# Reading an antibody interface on a HIT domain protein

The target is a HIT domain-containing protein from Actinomycetota, and the sequence shown may be just one domain of it.

Target sequence: MVPLDRLSAAWREQYVQDATLSERLGSSSECVFCDLLTDGVSESSGIITMTTFSFLILNAFPYGSGHVLVLPRRHIQSLEELTDEEAVDFFALLRRSVVVLKKTYGPDGLNVGFNLGRAAGAGIPQHLHGHILPRWNGDTNFMTTLGETRILPESLTSTWSKISVVLNGPDFDSGAN

The binder is an antibody Fv, with its heavy and light chains each numbered sequentially.

Starting design: VH: QVQLVQSGAEVKKPGSSVKVSCKASGGSISSLLISWVRQAPGQGLEWMGWIFPIIGSANYAQKFQGRVIITADESSNTAYMELNSLKSEDTAVYYCAKEQIEEAESPTLFIPLGLDIWGQGTMVTVSS VL: DIVLTQTPLSLPVSLGDQASISCRSSQSLKKSSRYRYRHWYLQKPGQSPKLLIYKASNRYSGVPDRFSGSGSGTDFTLKISRVEAEDLGVYFCSQDSIFQPETFGAGTKLELK

Modelled complex:
């Protein structure tokens, strides 16, 4: 089974049926990610770091501990709209984010991917974003599979702080690819 | 029309745990963003965390991280809040409440707009 | 956490009076109007809180038009144009956002003189 199938749960398909209202209202001036970006790196914005063309942000509705998003700073909807410079920068941040999450959480694996378009469960694809989700063996649906393996949920404040401390640590970039 | 009905009052000793239930009717618990809020006697309101079962997500206030577990059971249409290592200062009325959500964007575009439907509250008394 | 300071903590009134309750936040809430909001609740004696006003100025379903909310930045106000007996109780302001814990003011008790 493809790991991305867990990121396209049935609620997204149900939600996509109602997405027409958001598309009618959607623009760069109405994009929550663009608004958060104007606040910069902070606990309150959820933004962990920025590069020239991209930023790393918490997922406000994480599926598990350490669930983060990587986005281009420019408001675009699809991968093919990235310029070459943006694409290189975007993937570099994605790769660096995988390294920081491995160091921060020590997961058994990770899901990395995109939901492109509503058929793939993207919801409202007004601002392109990639998912990075740490995984542990036996970390099935937390709410329906109690008692087998638990990923103890942490506060978004703790998530932001843990990742930020590792990312900004004096030796992080010397060990990163 | 959603309604939330909570389990009855409990008296607990320090160091023990309590698990409060919140049963939904008039709607599926899996489609609700449920917050837990407590109120110590004569005090204000303190948010503890939320669960959004349909997306498989939960979050906790940092103060309660490591002590609180919030879950939902779709088969019984019930959310639960378990608070461990109880202290006398945990004496409070515990509420479950539904968040009103702005339907703008997904998956990170659900914006909570206030707690519009509340359970009746569950008094938890922690005494030696 | 964002601290919300309510004034006054006790507000004695006569029925028919105008009432005004203030809520000040420790941080400005104007950074983004799309992900950080102010709400008002009423808790009557022996009851659960009830939502009155969301997003600073929107009345929740069934709330009478004598209730109004206003404000921006750090300062928010709830007004009751003509207090009725059913309005007595404790009023809480709150802030709600995507990435920060929800927080509440200490409450304002609206009570008869």
């Amino acid at each position: 089974m493809v790991p991305l199938d867990r990121l396209s749960a049935a609620w997204r398909e149900q939600y996509v049926q109602d997405a027409t209202l958001s598309e009618r209202l959607g623009s760069s001036s109405e994009c929550v990610f663009c608004d958060l970006l104007t606040d910069g790196v902070s606990e309150s914005s959820g933004i962990i770091t920025m590069t020239t063309f991209s930023f790393l942000i918490l997922n406000a509705f994480p599926y598990g501990s350490g669930h983060v998003l990587v986005l281009p700073r420019r408001h675009i909807q699809s991968l093919e709209e990235l310029t070459d410079e943006e694409a290189v920068d975007f993937f570099a941040l994605l790769r660096r984010s995988v390294v920081v999450l491995k160091k921060t959480y020590g997961p058994d694996g990770l899901n990395v991917g995109f939901n492109l378009g509503r058929a793939a469960g993207a919801g409202i694809p007004q601002h392109l974003h990639g998912h990075i989700l740490p995984r542990w063996n036996g970390d099935t649906n937390f709410m329906t599979t109690l008692g087998e393996t638990r990923i103890l949920p942490e506060s978004l404040t703790s998530t932001w702080s843990k990742i930020s401390v590792v990312l900004n640590g004096p030796d992080f970039d010397s060990g990163a690819n | 029309q959603v309604q939330l009905v909570q389990s009855g009052a409990e008296v607990k000793k320090p160091g023990s745990s309590v698990k409060v239930s919140c049963k939904a009717s008039g709607g599926s618990i899996s489609s609700l963003l449920i917050s837990w809020v407590r109120q110590a006697p004569g005090q204000g309101l303190e948010w503890m965390g939320w669960i959004f079962p349909i997306i498989g997500s939960a979050n906790y206030a940092q103060k309660f991280q490591g002590r609180v577990i919030i879950t939902a059971d779709e088969s019984s249409n019930t959310a639960y809040m378990e608070l461990n290592s109880l202290k006398s200062e945990d004496t409070a009325v515990y509420y479950c409440a539904k968040e009103q959500i702005e339907e703008a964007e997904s998956p990170t575009l659900f914006i909570p707009l206030g707690l519009d439907i509340w359970g009746q509250g569950t008094m938890v008394t922690v005494s030696s | 956490d964002i601290v919300l300071t309510q004034t006054p903590l006790s507000l004695p009134v006569s029925l028919g009076d105008q009432a005004s309750i203030s809520c000040r936040s420790s941080q400005s809430l104007k950074k983004s109007s799309r992900y950080r909001y102010r709400h008002w609740y009423l808790q009557k004696p022996g009851q659960s809180p009830k939502l009155l006003i969301y997003k600073a100025s929107n009345r929740y379903s069934g709330v009478p038009d004598r209730f109004s909310g206003s404000g921006s930045g750090t300062d928010f106000t709830l007004k009751i144009s003509r207090v009725e007996a059913e309005d007595l109780g404790v009023y809480f302001c709150s802030q709600d956002s995507i990435f920060q814990p929800e927080t509440f003011g200490a409450g304002t008790k609206l009570e008869l003189k």

The site spans helices, strands and loops, including the target's Trp11, Val32 to Asp39, Glu43 to Gly46 and Ile57 to Pro62. Every structure and binding outcome here is predicted by a model rather than measured.

Each variant is compared with the baseline, the best design so far, which is initially the starting design. Binder residues are marked heavy or light; unmarked residues belong to the target.

## The heavy loops and their light-chain neighbors

True or false: heavy Ile51 to Pro and Phe52 to Leu, with light Arg34 to Lys and Phe99 to Trp, weaken predicted binding?

True, and greatly. No reliable pose emerges. In the baseline, light Phe99 nestles among Leu36, Ile57, Leu58 and Ala60, while light Arg34 forms a salt bridge with Asp35. Tryptophan may be too large for that hydrophobic patch, and proline may distort heavy CDR2, but the effects cannot be separated.

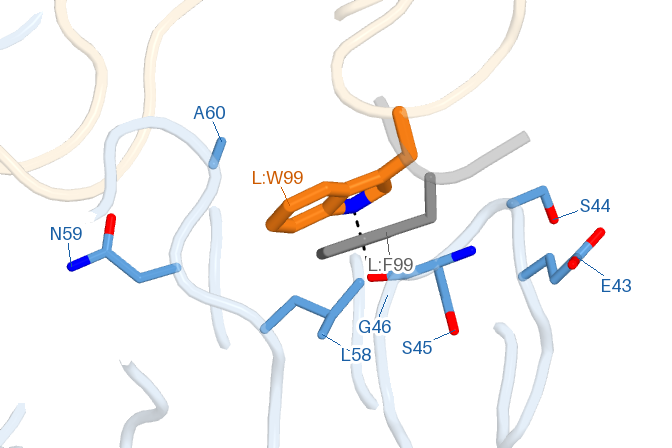
Light Phe99 to Trp near target Ser45, Leu58 and Ala60, with the old side chain gray, the new one orange and target residues blue. Dashes in these pictures mark polar contacts in a single prediction; the text follows the consensus of the predictions, so the two can differ.

Could you check whether heavy Ser31 to Asn and Glu103 to Asp make a better predicted binder?

No, a poorer one, with no dependable pose. Heavy Ser31 has no steady contact, and heavy Glu103 only grazes Tyr15 and Leu21, so the contacts do not explain the decline.

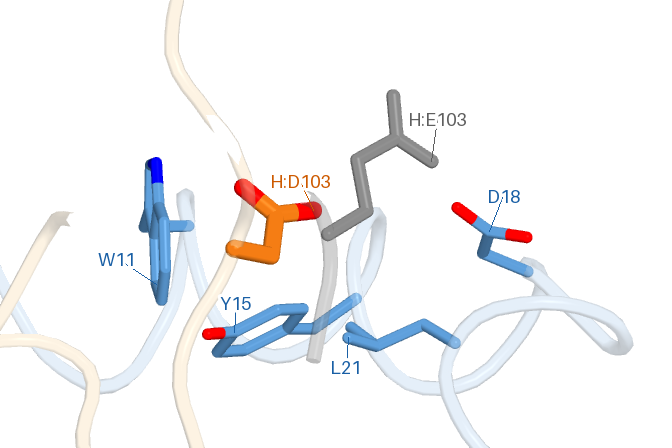
Heavy Glu103 to Asp near target Trp11, Tyr15, Asp18 and Leu21.

Suppose only predicted improvements are worth making. Do heavy Ser31 to Asn and Pro107 to Leu, with light Lys30 to Gly, qualify?

They qualify; predicted binding goes up, and all three enter the baseline. The pose shifts, and heavy residue 107 trades Trp11 for Leu7 and Arg12, while the other mutated sites make no steady contact. Heavy Ala104 now meets Val32, and heavy Glu105 hydrogen-bonds to the His127 backbone. Replacing a rigid proline may let CDR3 settle differently.

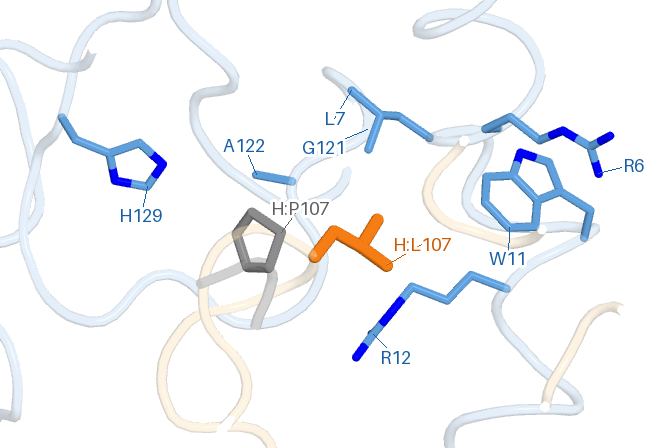
Heavy Pro107 to Leu near target Leu7, Trp11 and Arg12.

Can a variant with heavy Glu103 to Gln and light Arg34 to Val out-bind the baseline in the model?

No, it falls far short and lacks a credible pose. In this baseline heavy Glu103 forms a salt bridge with Arg12, which neutral glutamine cannot do. Light Arg34 only brushes Asp35, though its charge may still suit that acidic helix.

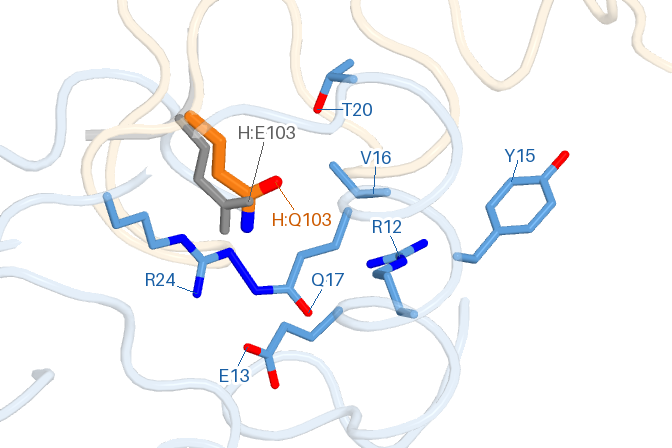
Heavy Glu103 to Gln near target Arg12, Tyr15 and Arg24.

Is predicted binding diminished by heavy Asn31 to Ser, Phe52 to Leu, Ala58 to Thr and Glu103 to Asp?

Yes, sharply. In a shifted pose, heavy Asp103 rests on Trp11 without the Arg12 salt bridge, perhaps because it is shorter. Heavy Thr58 lacks alanine's contact with Phe142, and heavy Thr108 loses His129. Heavy Leu52 keeps Phe61 and adds Trp11, but the combination still loses ground.

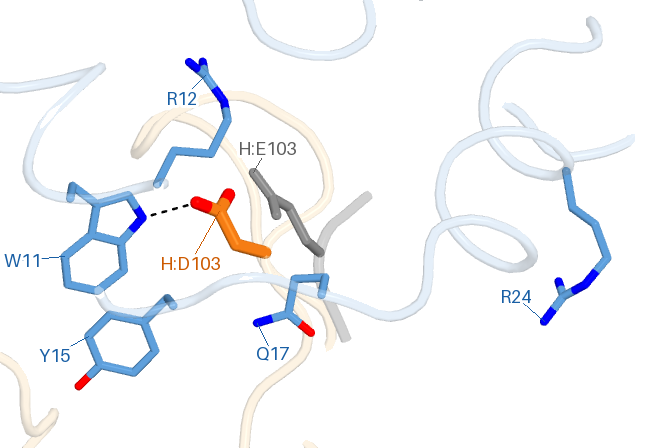
Heavy Glu103 to Asp near target Trp11, Arg12 and Tyr15.

## Around the target's Phe61 loop and Asp39 helix

True or false: heavy Ile54 to Asp and Ser106 to Tyr, with light Tyr35 to Met and Phe99 to Pro, lower predicted affinity?

True, by a wide margin, and the model cannot place the binder with confidence. Heavy Ile54 lies against Trp11 and Tyr15, an awkward setting for a charge. Methionine lacks the hydroxyl that light Tyr35 offers Asp39, and proline probably cannot fill light Phe99's hydrophobic patch.

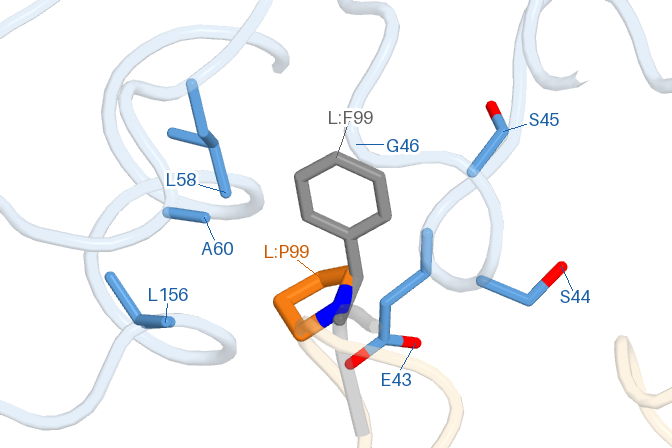
Light Phe99 to Pro near target Ser45, Gly46, Leu58 and Ala60.

Do heavy Ser106 to His and Phe110 to Arg, with light Ser32 to Asp and Tyr35 to Trp, yield a better predicted binder?

No, a poorer one. The pose moves, and light Trp35 keeps none of tyrosine's contacts with Asp35, Leu36 and Asp39. Light Asp32 makes no steady contact either, possibly repelled by those acids. Heavy His106 exchanges a hydrogen bond to the Gly123 backbone for packing on Tyr15, while heavy Arg110 still touches Phe61.

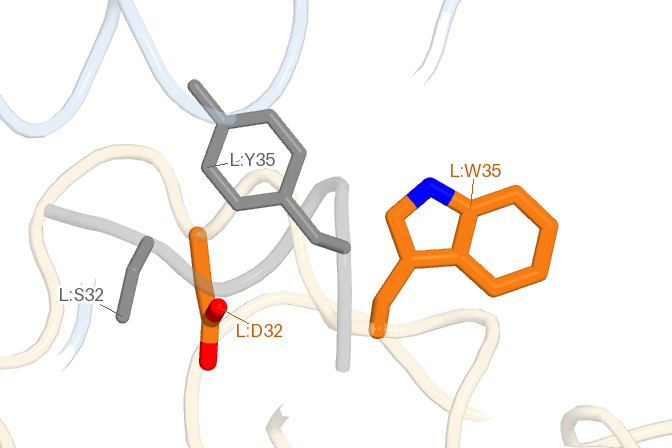
Light Tyr35 to Trp and Ser32 to Asp, with the old binder overlaid on the new pose and no target residues drawn.

If the budget covers only predicted gains, do heavy Ile54 to Phe and Ser57 to Tyr make the cut?

They do not; predicted binding drops steeply. Heavy Ser57 hydrogen-bonds to the backbone of Phe61 and Pro62, whereas tyrosine merely leans on Pro62. As the pose shifts, heavy residue 54 leaves Trp11 and Tyr15 for Leu7. A small hydroxyl side chain seems better suited to approaching this loop's backbone.

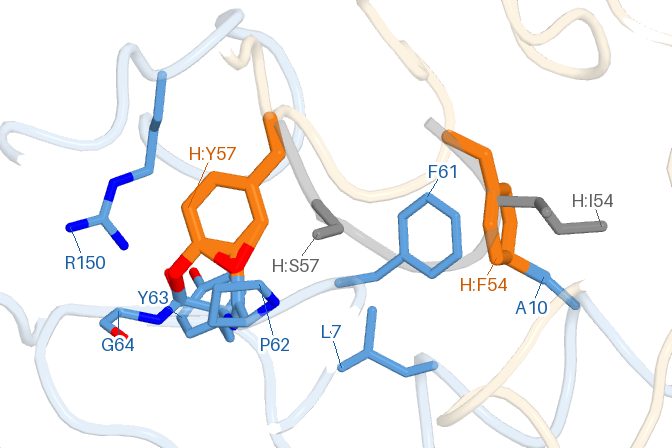
Heavy Ser57 to Tyr and Ile54 to Phe near target Leu7, Phe61 and Pro62.

Can heavy Gly56 to Tyr, Glu103 to Trp, Leu107 to Val and Thr108 to Met beat the baseline's predicted binding?

No, they fall well short, leaving no trustworthy pose. Heavy Gly56 skims Pro62, Tyr63 and Phe142, where a ring may not fit. The mutations also remove the groups behind heavy Glu103's salt bridge to Arg12 and heavy Thr108's hydrogen bond to His129.

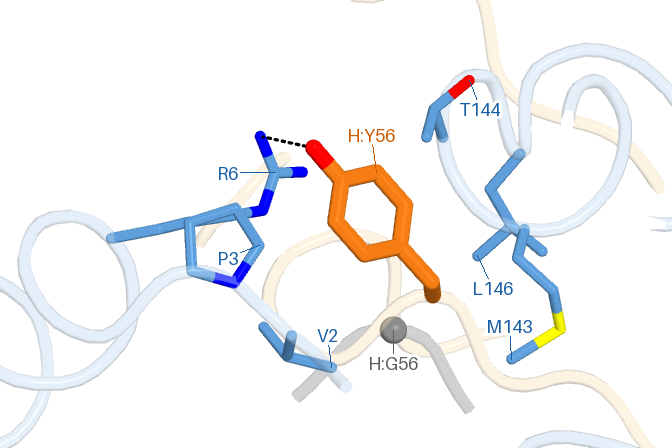
Heavy Gly56 to Tyr near target Pro3, Arg6 and Met143.

## The CDR3 loops of both chains

Is predicted binding diminished by heavy Gln100 to Arg together with light Gln100 to Leu?

No, it is enhanced, and both mutations join the baseline. Light Leu100 keeps the Ser44 contact and adds packing on Glu43, plausibly because a nonpolar side chain lies snugly against that helix. Heavy residue 100 has no steady contact before or after, so any contribution is probably indirect. Elsewhere, heavy Lys19 gains a salt bridge with Glu148 and heavy Leu33 reaches Phe61.

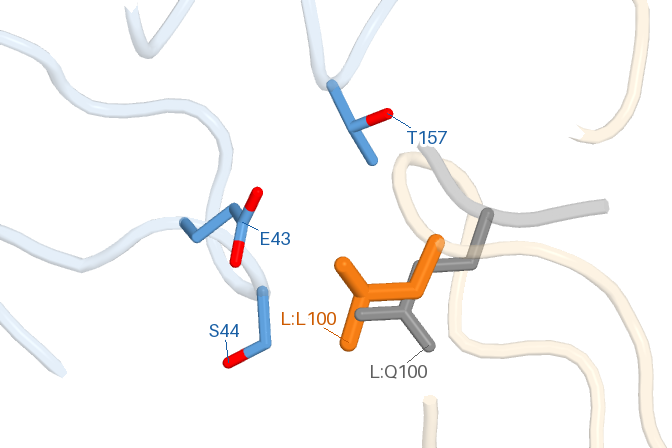
Light Gln100 to Leu near target Glu43, Ser44 and Thr157.

True or false: with heavy Asn31 to Ser and Glu105 to Phe, the binder is predicted to hold less tightly?

True. Heavy Phe105 spreads over Cys31, Val32, Phe33 and Gln126 but gives up glutamate's hydrogen bond to the His127 backbone. Heavy Ser31 loses the hydrogen bond to Asp18 and packing on Leu21 that asparagine makes in this baseline. The added packing may not repay those losses.

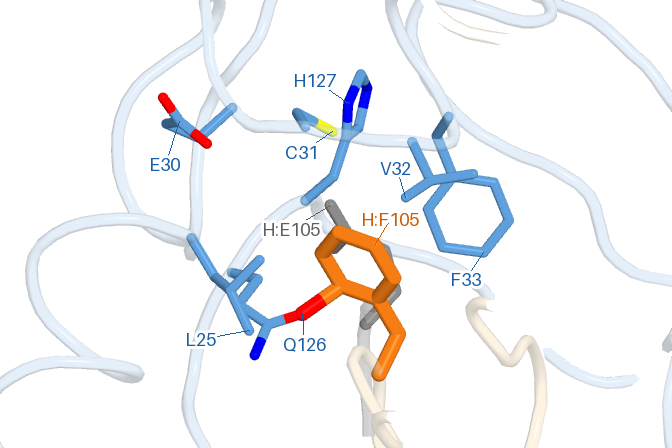
Heavy Glu105 to Phe near target Cys31, Val32, Phe33 and His127.

Would you expect a better binder from heavy Thr108 to Trp and Ile111 to Leu, with light Arg34 to Gly?

The prediction is for a much poorer one. Heavy Trp108 reaches Tyr63, His67 and His131 but loses threonine's backbone hydrogen bond with Ala60, and heavy Leu111 loses Val32. Light Gly34 forfeits everything arginine does here: a salt bridge with Asp39, packing on Leu36 and a hydrogen bond to the Ser44 backbone. New contacts from a bulky ring do not guarantee a net gain.

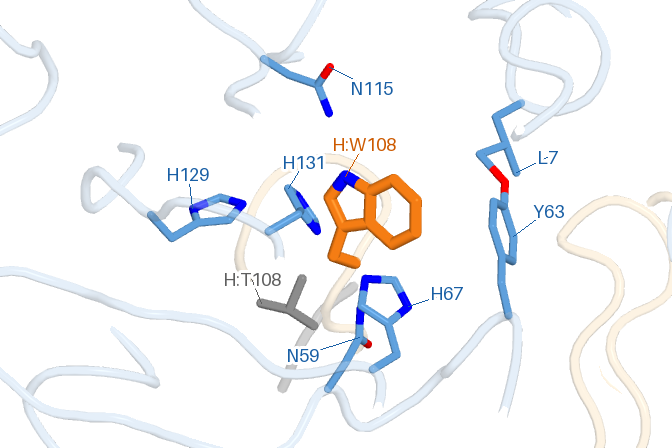
Heavy Thr108 to Trp near target Asn59, Tyr63, His67 and His131.

Do heavy Ala104 to Ile, Ser106 to Glu and Thr108 to Pro, with light Leu100 to Gln, qualify as a predicted improvement?

They do not; predicted binding plunges and no convincing pose remains. In the baseline, heavy Ala104 touches Val32, and the backbones of heavy Ser106 and Thr108 hydrogen-bond to the target. Proline restricts the backbone and has no amide hydrogen, so it may disturb this arrangement.

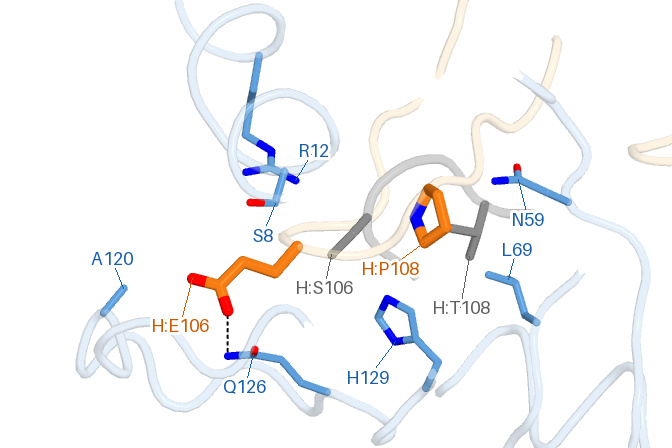
Heavy Thr108 to Pro and Ser106 to Glu near target Arg12, Asn59, Leu69 and Gln126.

Can light Gly30 to Lys and Leu100 to Gln, which restore starting residues, out-bind the baseline in the model?

No, they fall far behind. Light Gln100 only grazes Glu43 and Ser44, where leucine packs. Light residue 30 merely brushes Asp39 either way, but neighboring light Lys31 loses its backbone hydrogen bond to Asp39, so glycine may help shape the loop. At least one of the restored residues is costly.

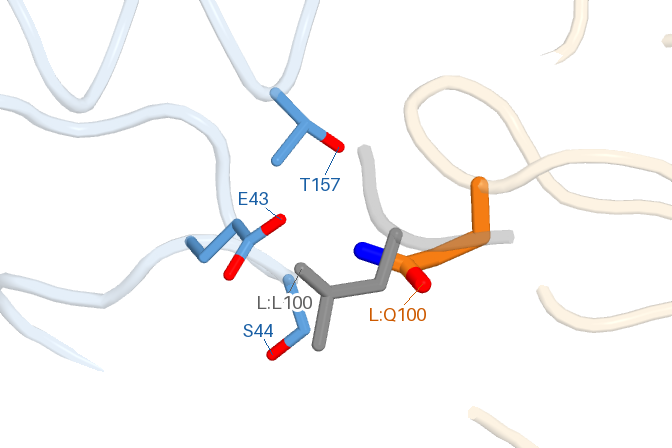
Light Leu100 to Gln near target Glu43, Ser44 and Thr157.

## Heavy CDR2 and CDR3 across the site

Do heavy Ile54 to Tyr, Ile55 to Trp and Ser57 to Trp diminish predicted binding?

Yes, severely. The pose shifts, and heavy residue 55 leaves Trp11 and Phe61 for Leu7. Heavy Trp57 packs on Phe61, Pro62 and Leu152 but lacks serine's hydrogen bond to the Pro62 backbone. Although heavy Tyr54 bonds to the Arg6 backbone, this much bulk probably displaces CDR2.

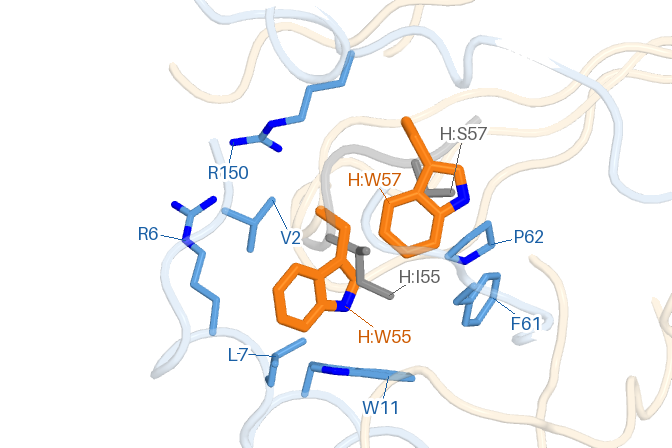
Heavy Ser57 to Trp and Ile55 to Trp near target Leu7, Trp11, Phe61 and Pro62, with the old binder overlaid on the new pose.

True or false: heavy Ile101 to Tyr, Glu105 to Tyr and Phe110 to Tyr, with light Tyr60 to Phe, loosen predicted binding?

False; it tightens, and all four are carried forward. Heavy Tyr105 packs on Cys31, Val32 and Phe33, as phenylalanine did, but also hydrogen-bonds to the backbone of Leu25 and Val32. Its hydroxyl may make the difference, though the accompanying mutations differ too. Heavy Tyr110 retains Ala60 and Phe61, heavy Tyr101 just grazes Tyr15, and light Phe60 has no steady contact. Nearby, heavy Glu102 gains a salt bridge with Arg24.

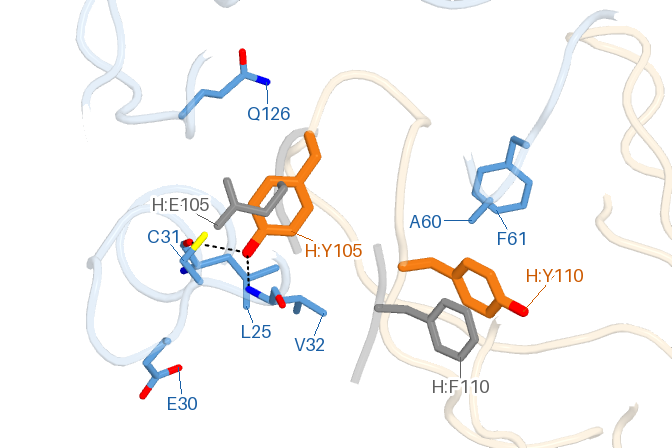
Heavy Glu105 to Tyr and Phe110 to Tyr near target Leu25, Val32, Ala60 and Phe61.

Is the predicted binder better with heavy Asn31 to Leu and Ser57 to Ile, plus light Arg34 to Gln and Leu100 to Ile?

No, it is much poorer. Heavy Ile57 packs along Phe61 to Tyr63 but cannot make serine's hydrogen bonds. Light Gln34 keeps Leu36 and Ser44 yet loses the Asp39 salt bridge. Heavy Leu31 meets Asp18, and light Ile100 preserves leucine's contacts, so the lost polar interactions are the likelier cause.

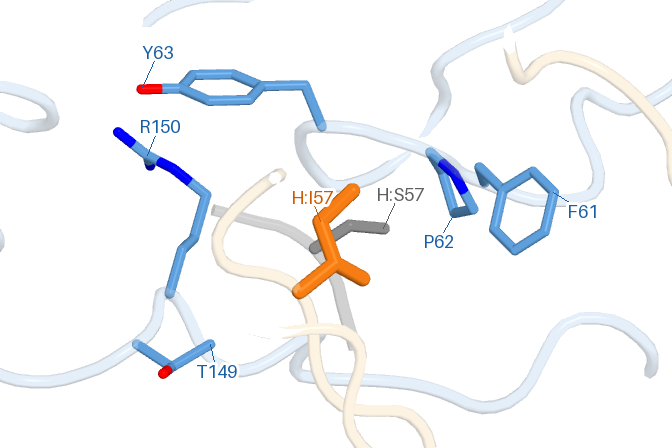
Heavy Ser57 to Ile near target Phe61, Pro62 and Tyr63.

## What this target wants from a binder

The best design overall carries heavy Asn31, Arg100, Tyr101, Tyr105, Leu107 and Tyr110, with light Gly30, Phe60 and Leu100. It is predicted to bind far better than the starting design, with moderate confidence in the interface.

Final design: VH: QVQLVQSGAEVKKPGSSVKVSCKASGGSISNLLISWVRQAPGQGLEWMGWIFPIIGSANYAQKFQGRVIITADESSNTAYMELNSLKSEDTAVYYCAKERYEEAYSLTLYIPLGLDIWGQGTMVTVSS VL: DIVLTQTPLSLPVSLGDQASISCRSSQSLGKSSRYRYRHWYLQKPGQSPKLLIYKASNRFSGVPDRFSGSGSGTDFTLKISRVEAEDLGVYFCSQDSIFLPETFGAGTKLELK

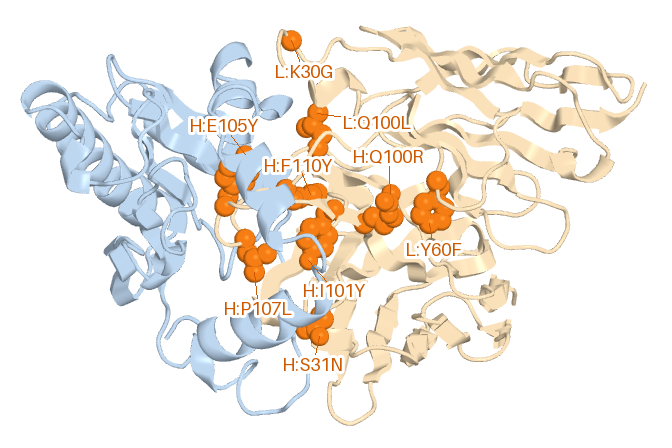
The whole final complex, with the target pale blue, the binder pale orange and side chains that differ from the start as orange spheres.

Since mutations always come in groups, each preference is an inference. The predictions favor hydrophobic cover for Phe61, supplied by heavy Leu33, Trp50, Phe52, Ile55 and Tyr110, with small, polar heavy Ser57 bonding to the target's backbone there. In heavy CDR3 they favor a ring that can also hydrogen-bond at position 105, leucine at 107 against Trp11, threonine at 108 beside Ala60, and aliphatic side chains at 109 and 111 against Val32.

On the light chain, they favor Phe99 in the patch around Leu36 and Leu58, Leu100 against Glu43 and Ser44, and positively charged Arg34 facing Asp39.

The predictions disfavor added bulk at heavy positions 54 to 57, acid near the Asp35 to Asp39 helix, and replacing heavy Glu103, heavy Thr108, light Arg34 or light Phe99. Above all, they discourage trading a hydrogen bond or salt bridge for packing alone.